The target is an SHS2 domain-containing protein from Streptomyces, possibly a single domain of it: MTYAVADLGGGTTEVSVVADGVVQMTGYAGGGEASVGEFTPAQARELATALVRAADEAENLAPSEPVSVKAQDLRRGDVRDGDRSMTVDRVKVDEAISTAHVTWKSDAGRTWTQSYAMDTDIRLRRRGPQAAG

The starting binder is an antibody Fv: VH: QVQLVQSGAEVKKPGSSVKVSCKSSGGNFKNSLFSWVRQAPGQGLDWMGGINVIYGKTAYAQKFQGRVTISADIFSNTAYMELNSLTSEDTAVYFCAREDLGSIDSFTLVWGQGTTVTVSS VL: QSALTQPPAVSGTPGQRVTISCSGSDSNDGILAVNWYQQFPGTAPKLLIYSNSRRPSVVPDRFSGSKSGTSASLAISGLQSEDEAEYYCAAIDVSLSEEVFGGGTQLTVL

The site consists mostly of strands. The heavy chain meets target I97 to T99 and Q114 to D119, while the light chain faces target R90, K92, D94, H101 and the stretch from R110 to T113. Binder residues are labelled heavy or light and numbered sequentially along each chain. All structures and outcomes here are computed, and none has been confirmed by experiment. Each candidate is made from the parent, the best design so far.

## Candidate 1

The edits are heavy K57Y, heavy T58F and light S97D. Heavy K57 rests against target I97, heavy T58 grazes target A96 and I97, and light S97 hydrogen-bonds to target D94.

Should the binder carry all three, its predicted affinity falls sharply. No reliable pose emerges. An aspartate beside target D94 could cause repulsion, but the two new rings may also contribute.

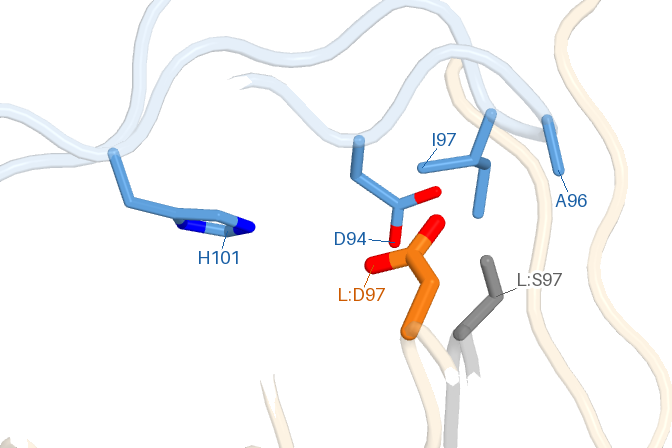
Light S97D is overlaid on the parent's pose near target D94, with the old side chain gray, the new one orange and target residues blue. The close-ups each come from a single predicted structure, whose polar contacts are dashed; only those that persist from model to model count as bonds in the text.

## Candidate 2

Heavy L101Y replaces a CDR-H3 leucine that lies against target S115 and Y116.

As I read the prediction, this is a large loss for binding. The new contacts are uncertain, but a broad, rigid ring may fit poorly against this strand.

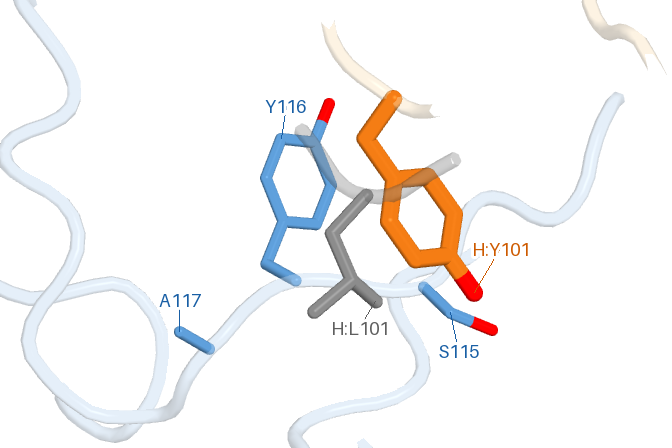
Heavy L101Y is overlaid on the parent's pose beside target S115, Y116 and A117.

## Candidate 3

Heavy I51Y changes a CDR-H2 residue that only brushes target I97.

Carrying this edit, the modelled complex appears far less stable than the parent's. It has no dependable pose, and so slight a contact does not explain the result. Tyrosine might disturb the loop's own packing.

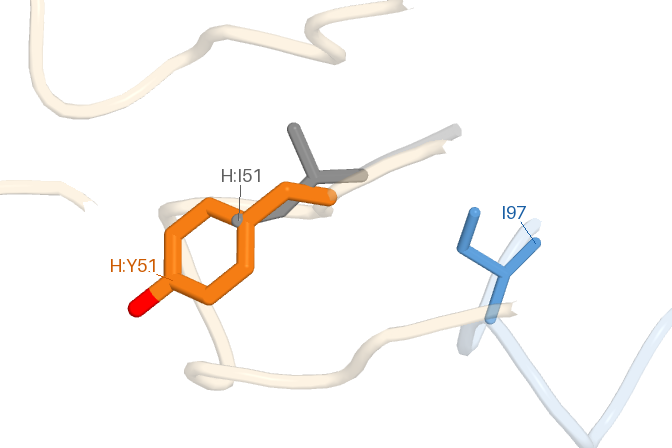
Heavy I51Y is shown with target I97.

## Candidate 4

Heavy G102L adds a side chain where the CDR-H3 backbone hydrogen-bonds to the backbone of target S115.

With leucine here, affinity is expected to drop steeply, and the binder cannot be placed with confidence. Glycine probably allows a close approach or a backbone shape that leucine resists.

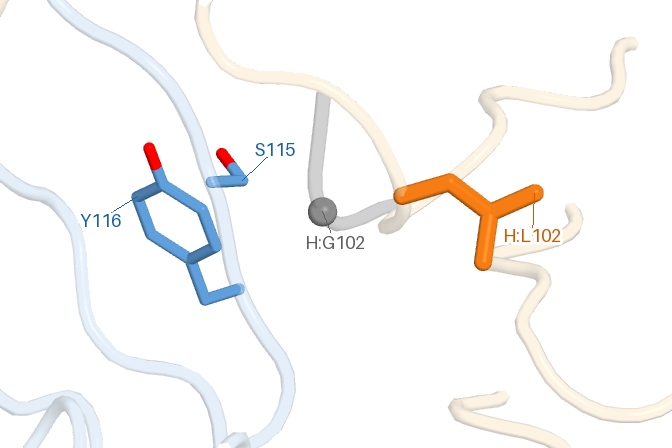
Heavy G102L is shown beside target S115 and Y116.

## Candidate 5

Heavy Y55L replaces a CDR-H2 tyrosine that nestles against target S98, A117 and D119 and hydrogen-bonds to both the side chain and backbone of that aspartate.

I see this as a major predicted loss for binding. The pose is unresolved, but leucine has neither the flat ring nor the hydroxyl, so it likely gives up both packing and polar contacts.

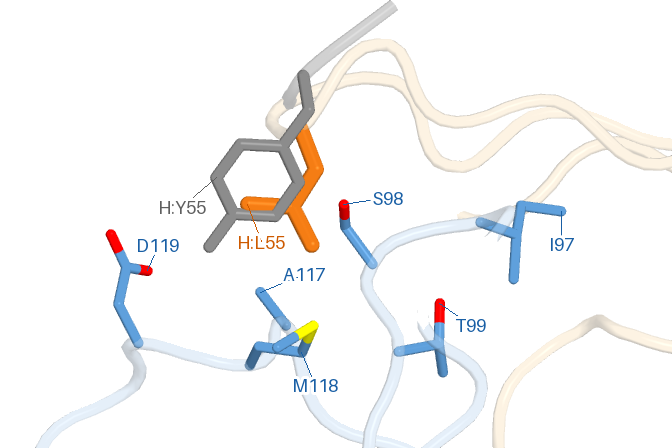
Heavy Y55L is overlaid on the parent's pose among target S98, A117 and D119.

## Candidate 6

This candidate combines heavy L101Y, heavy S106T and light S51R. Heavy L101 contacts target S115 and Y116, and heavy S106 skims target Q114. Light S51 sits against target W112 and hydrogen-bonds to the backbone of target T113.

With these edits, the computed complex looks much less stable than the parent's and has no clear pose. Heavy L101Y is already damaging alone, so we learn little about the other two.

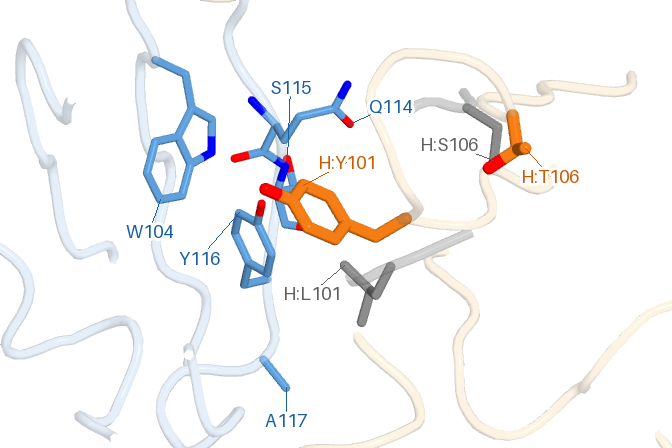
Heavy L101Y and S106T are overlaid on the parent's pose along target Q114 to A117.

## Candidate 7

Next come heavy I51F, heavy E99S and light S97K. Heavy I51 lightly touches target I97, heavy E99 hydrogen-bonds to target S115, and light S97 does so to target D94.

Should the binder carry this set, its modelled affinity falls far below the parent's. No trustworthy pose results. Disrupting two hydrogen bonds is a plausible cause, although the edits cannot be separated.

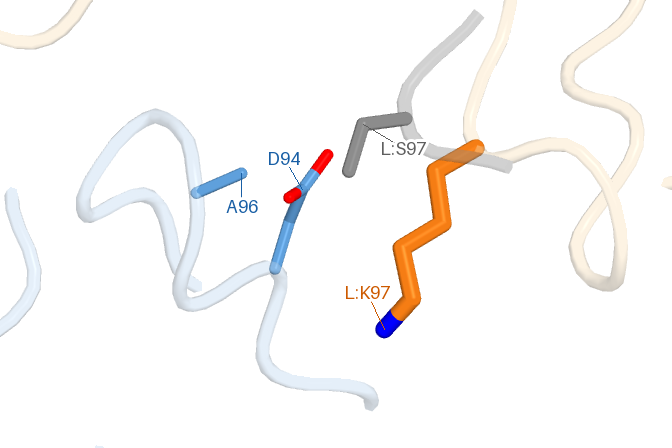
Light S97K is overlaid on the parent's pose near target D94 and A96.

## Candidate 8

The edits are heavy N52V, heavy K57M and light S51L. Heavy N52 hydrogen-bonds to target T99 and the backbone of target I97 and S98. Both heavy residues lean on target I97, while light S51 meets target W112 and T113.

The way I see it, this is a predicted loss for binding, though a milder one. The geometry is uncertain, but all three replacements are nonpolar, so lost hydrogen bonds may be responsible.

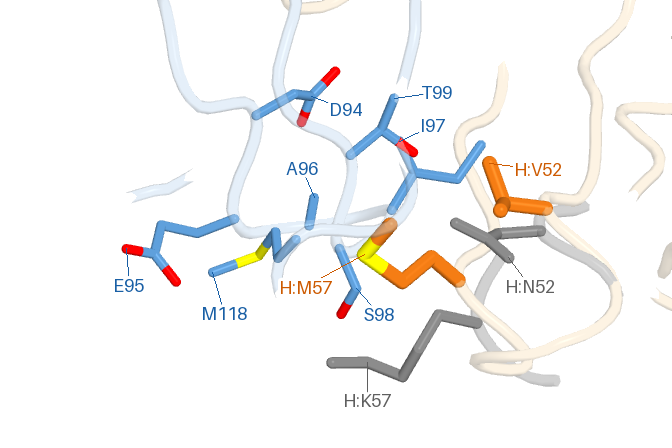
Heavy K57M and N52V are overlaid on the parent's pose around target I97, S98 and T99.

## Candidate 9

Light V94Q changes a CDR-L3 valine tucked against target K92, D94 and H101.

Carrying glutamine, the predicted complex appears far less stable than the parent's, with no settled pose. Even charged residues offer nonpolar surface, which a compact valine may fit better than a longer, polar side chain.

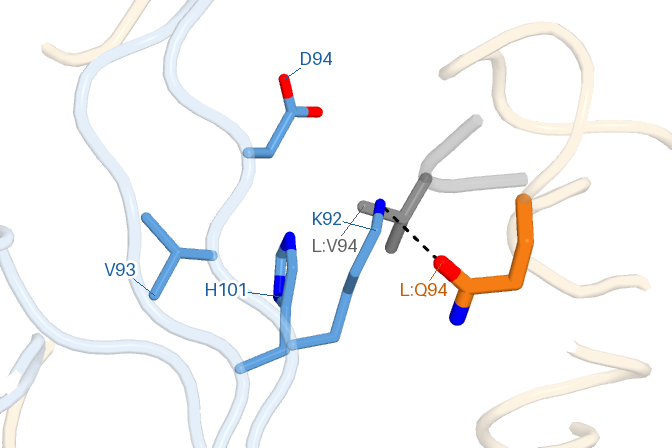
Light V94Q is shown with target K92, D94 and H101.

## Candidate 10

Light S97T adds a methyl group to the serine that hydrogen-bonds to target D94.

Should the binder carry threonine, its expected affinity drops sharply. The hydroxyl survives, and without a reliable pose the cause is unclear. Branching may crowd the loop or misdirect the bond. A need for small size would also fit the aspartate and lysine candidates.

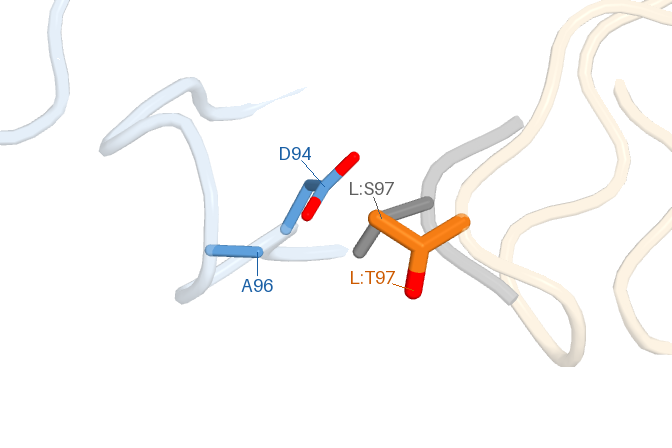
Light S97T is shown near target D94 and A96.

## Candidate 11

Heavy L33P, I51V and N52R come together. Heavy L33 grazes target I97, T99 and S115, heavy I51 brushes target I97, and heavy N52 hydrogen-bonds along target I97 to T99.

I read this as a large loss in predicted binding. The new contacts cannot be assigned. Arginine may be too long to reproduce the asparagine's bonds, and proline could distort CDR-H1.

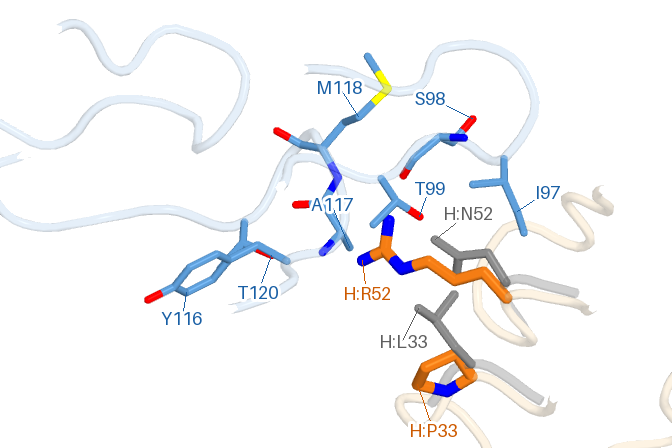
Heavy N52R and L33P are overlaid on the parent's pose near target I97, S98 and T99.

## Candidate 12

Light A33E replaces a CDR-L1 alanine resting on target T113.

Carrying glutamate, the modelled complex appears more stable than the parent's, and this candidate becomes the parent. Light E33 hydrogen-bonds to target T111 and to both the side chain and backbone of target T113. A carboxylate suits these hydrogen-bond donors. The new bonds seem to outweigh packing lost between light I92 and target H101, and between light V94 and target K92.

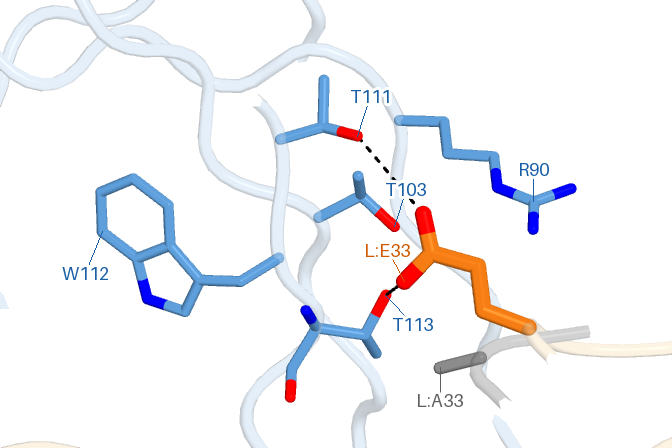
Light A33E is shown with target T111, W112 and T113.

## Candidate 13

The edits are heavy T58A, heavy L101I and light L32A. Heavy T58 skims target A96 and I97, heavy L101 lies against target S115 and Y116, and light L32 against target K92 and H101.

Should the binder carry these, its predicted affinity falls steeply, and its placement becomes uncertain. Shortening light L32 probably removes useful packing, and isoleucine's branch near the backbone may be awkward at heavy 101. Neither effect is isolated.

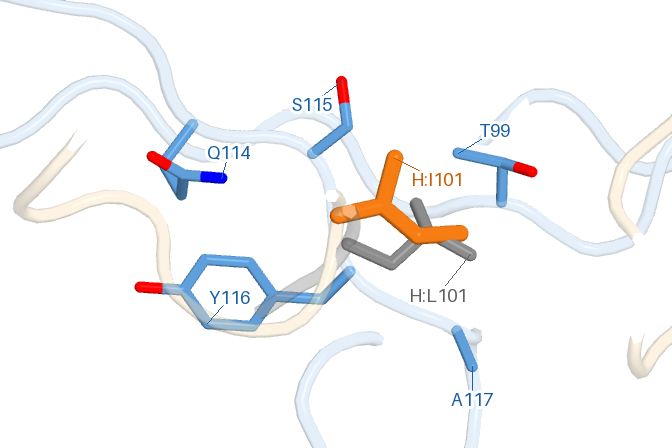
Heavy L101I is overlaid on the parent's pose beside target S115, Y116 and A117.

## Candidate 14

Here we have heavy L101M, heavy S103L and light R54F. In the parent, heavy L101 contacts target S115 and Y116, and heavy S103 just reaches target Q114. Light R54 lies against target R110 and W112 and hydrogen-bonds to the backbone of target T111.

The way I see it, the trio is a large predicted gain for binding, and it joins light E33 in the new parent. Heavy M101 extends its packing to target A117, and the backbone of heavy L103 hydrogen-bonds to target Y116. Light F54 covers target R110, T111 and W112. Elsewhere, backbone hydrogen bonds appear from heavy S106 to target Q114, light I31 to target R90, and light S53 to target R110.

Phenylalanine plausibly relieves repulsion between two arginines, while flexible, unbranched methionine may follow the strand better than tyrosine or isoleucine. No single edit can take the credit.

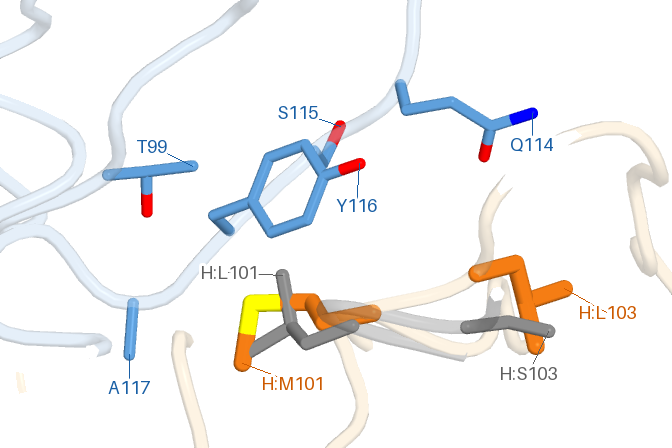
Heavy L101M and S103L are shown along target Q114 to A117.

## Candidate 15

The edits are heavy L33H, E99Y and L103Q. Heavy L33 now rests on target T99, heavy E99 hydrogen-bonds to target S115, and the backbone of heavy L103 bonds to target Y116.

Carrying these edits, the computed complex appears far less stable than the parent's. Heavy H33 makes no consistent contact and heavy Y99 only grazes target S115, although heavy Q103 keeps the backbone bond. Heavy N52, Y55 and M101 also lose packing against target I97, D119 and A117, respectively, suggesting that the heavy chain's fit loosens more widely.

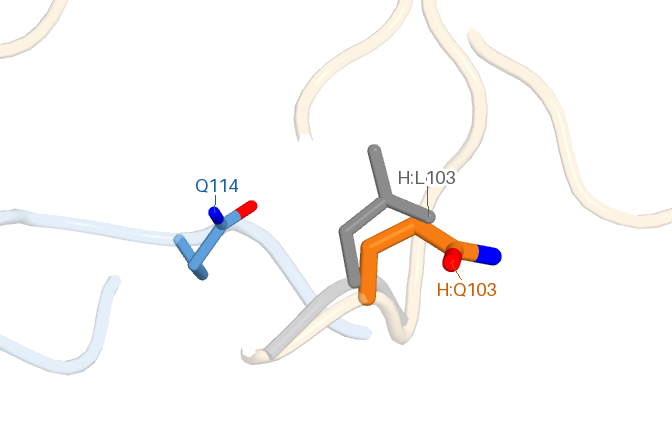
Heavy L103Q is shown with target Q114.

## What the target wants

The best design overall is candidate 14, carrying heavy L101M, heavy S103L, light A33E and light R54F: VH: QVQLVQSGAEVKKPGSSVKVSCKSSGGNFKNSLFSWVRQAPGQGLDWMGGINVIYGKTAYAQKFQGRVTISADIFSNTAYMELNSLTSEDTAVYFCAREDMGLIDSFTLVWGQGTTVTVSS VL: QSALTQPPAVSGTPGQRVTISCSGSDSNDGILEVNWYQQFPGTAPKLLIYSNSFRPSVVPDRFSGSKSGTSASLAISGLQSEDEAEYYCAAIDVSLSEEVFGGGTQLTVL

It is predicted to bind far better than the starting design, with moderate confidence in the interface.

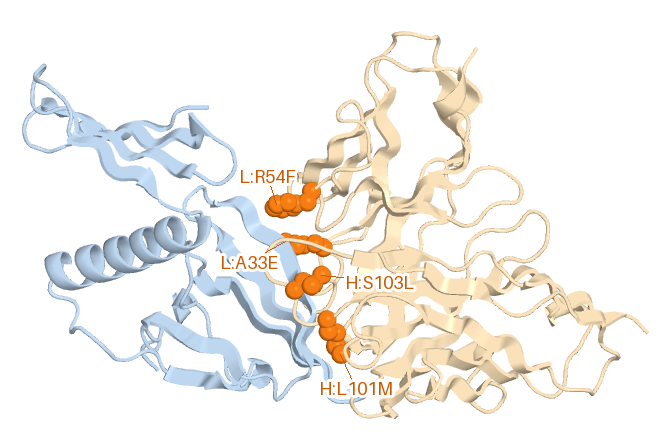
The whole final complex shows the target in pale blue and the binder in pale orange, with side chains changed from the start as orange spheres.

On the heavy chain, the predictions favor a hydrogen-bonding aromatic at 55, glycine at 102 for backbone pairing with target S115, and a flexible aliphatic side chain at 101. Combined edits give weaker support for leucine at heavy 33 and 103 and for keeping the polar heavy N52 and E99.

On the light chain, they favor glutamate at 33 facing target T111 and T113, a compact valine at 94, and serine at 97 beside target D94. Light L32, a small polar light S51 and an uncharged ring at light 54 also look useful, though none is tested alone.

The predictions argue against aromatic bulk at heavy 51 or 101, against enlarging heavy G102 or light S97, and more tentatively against positive charge beside target R110.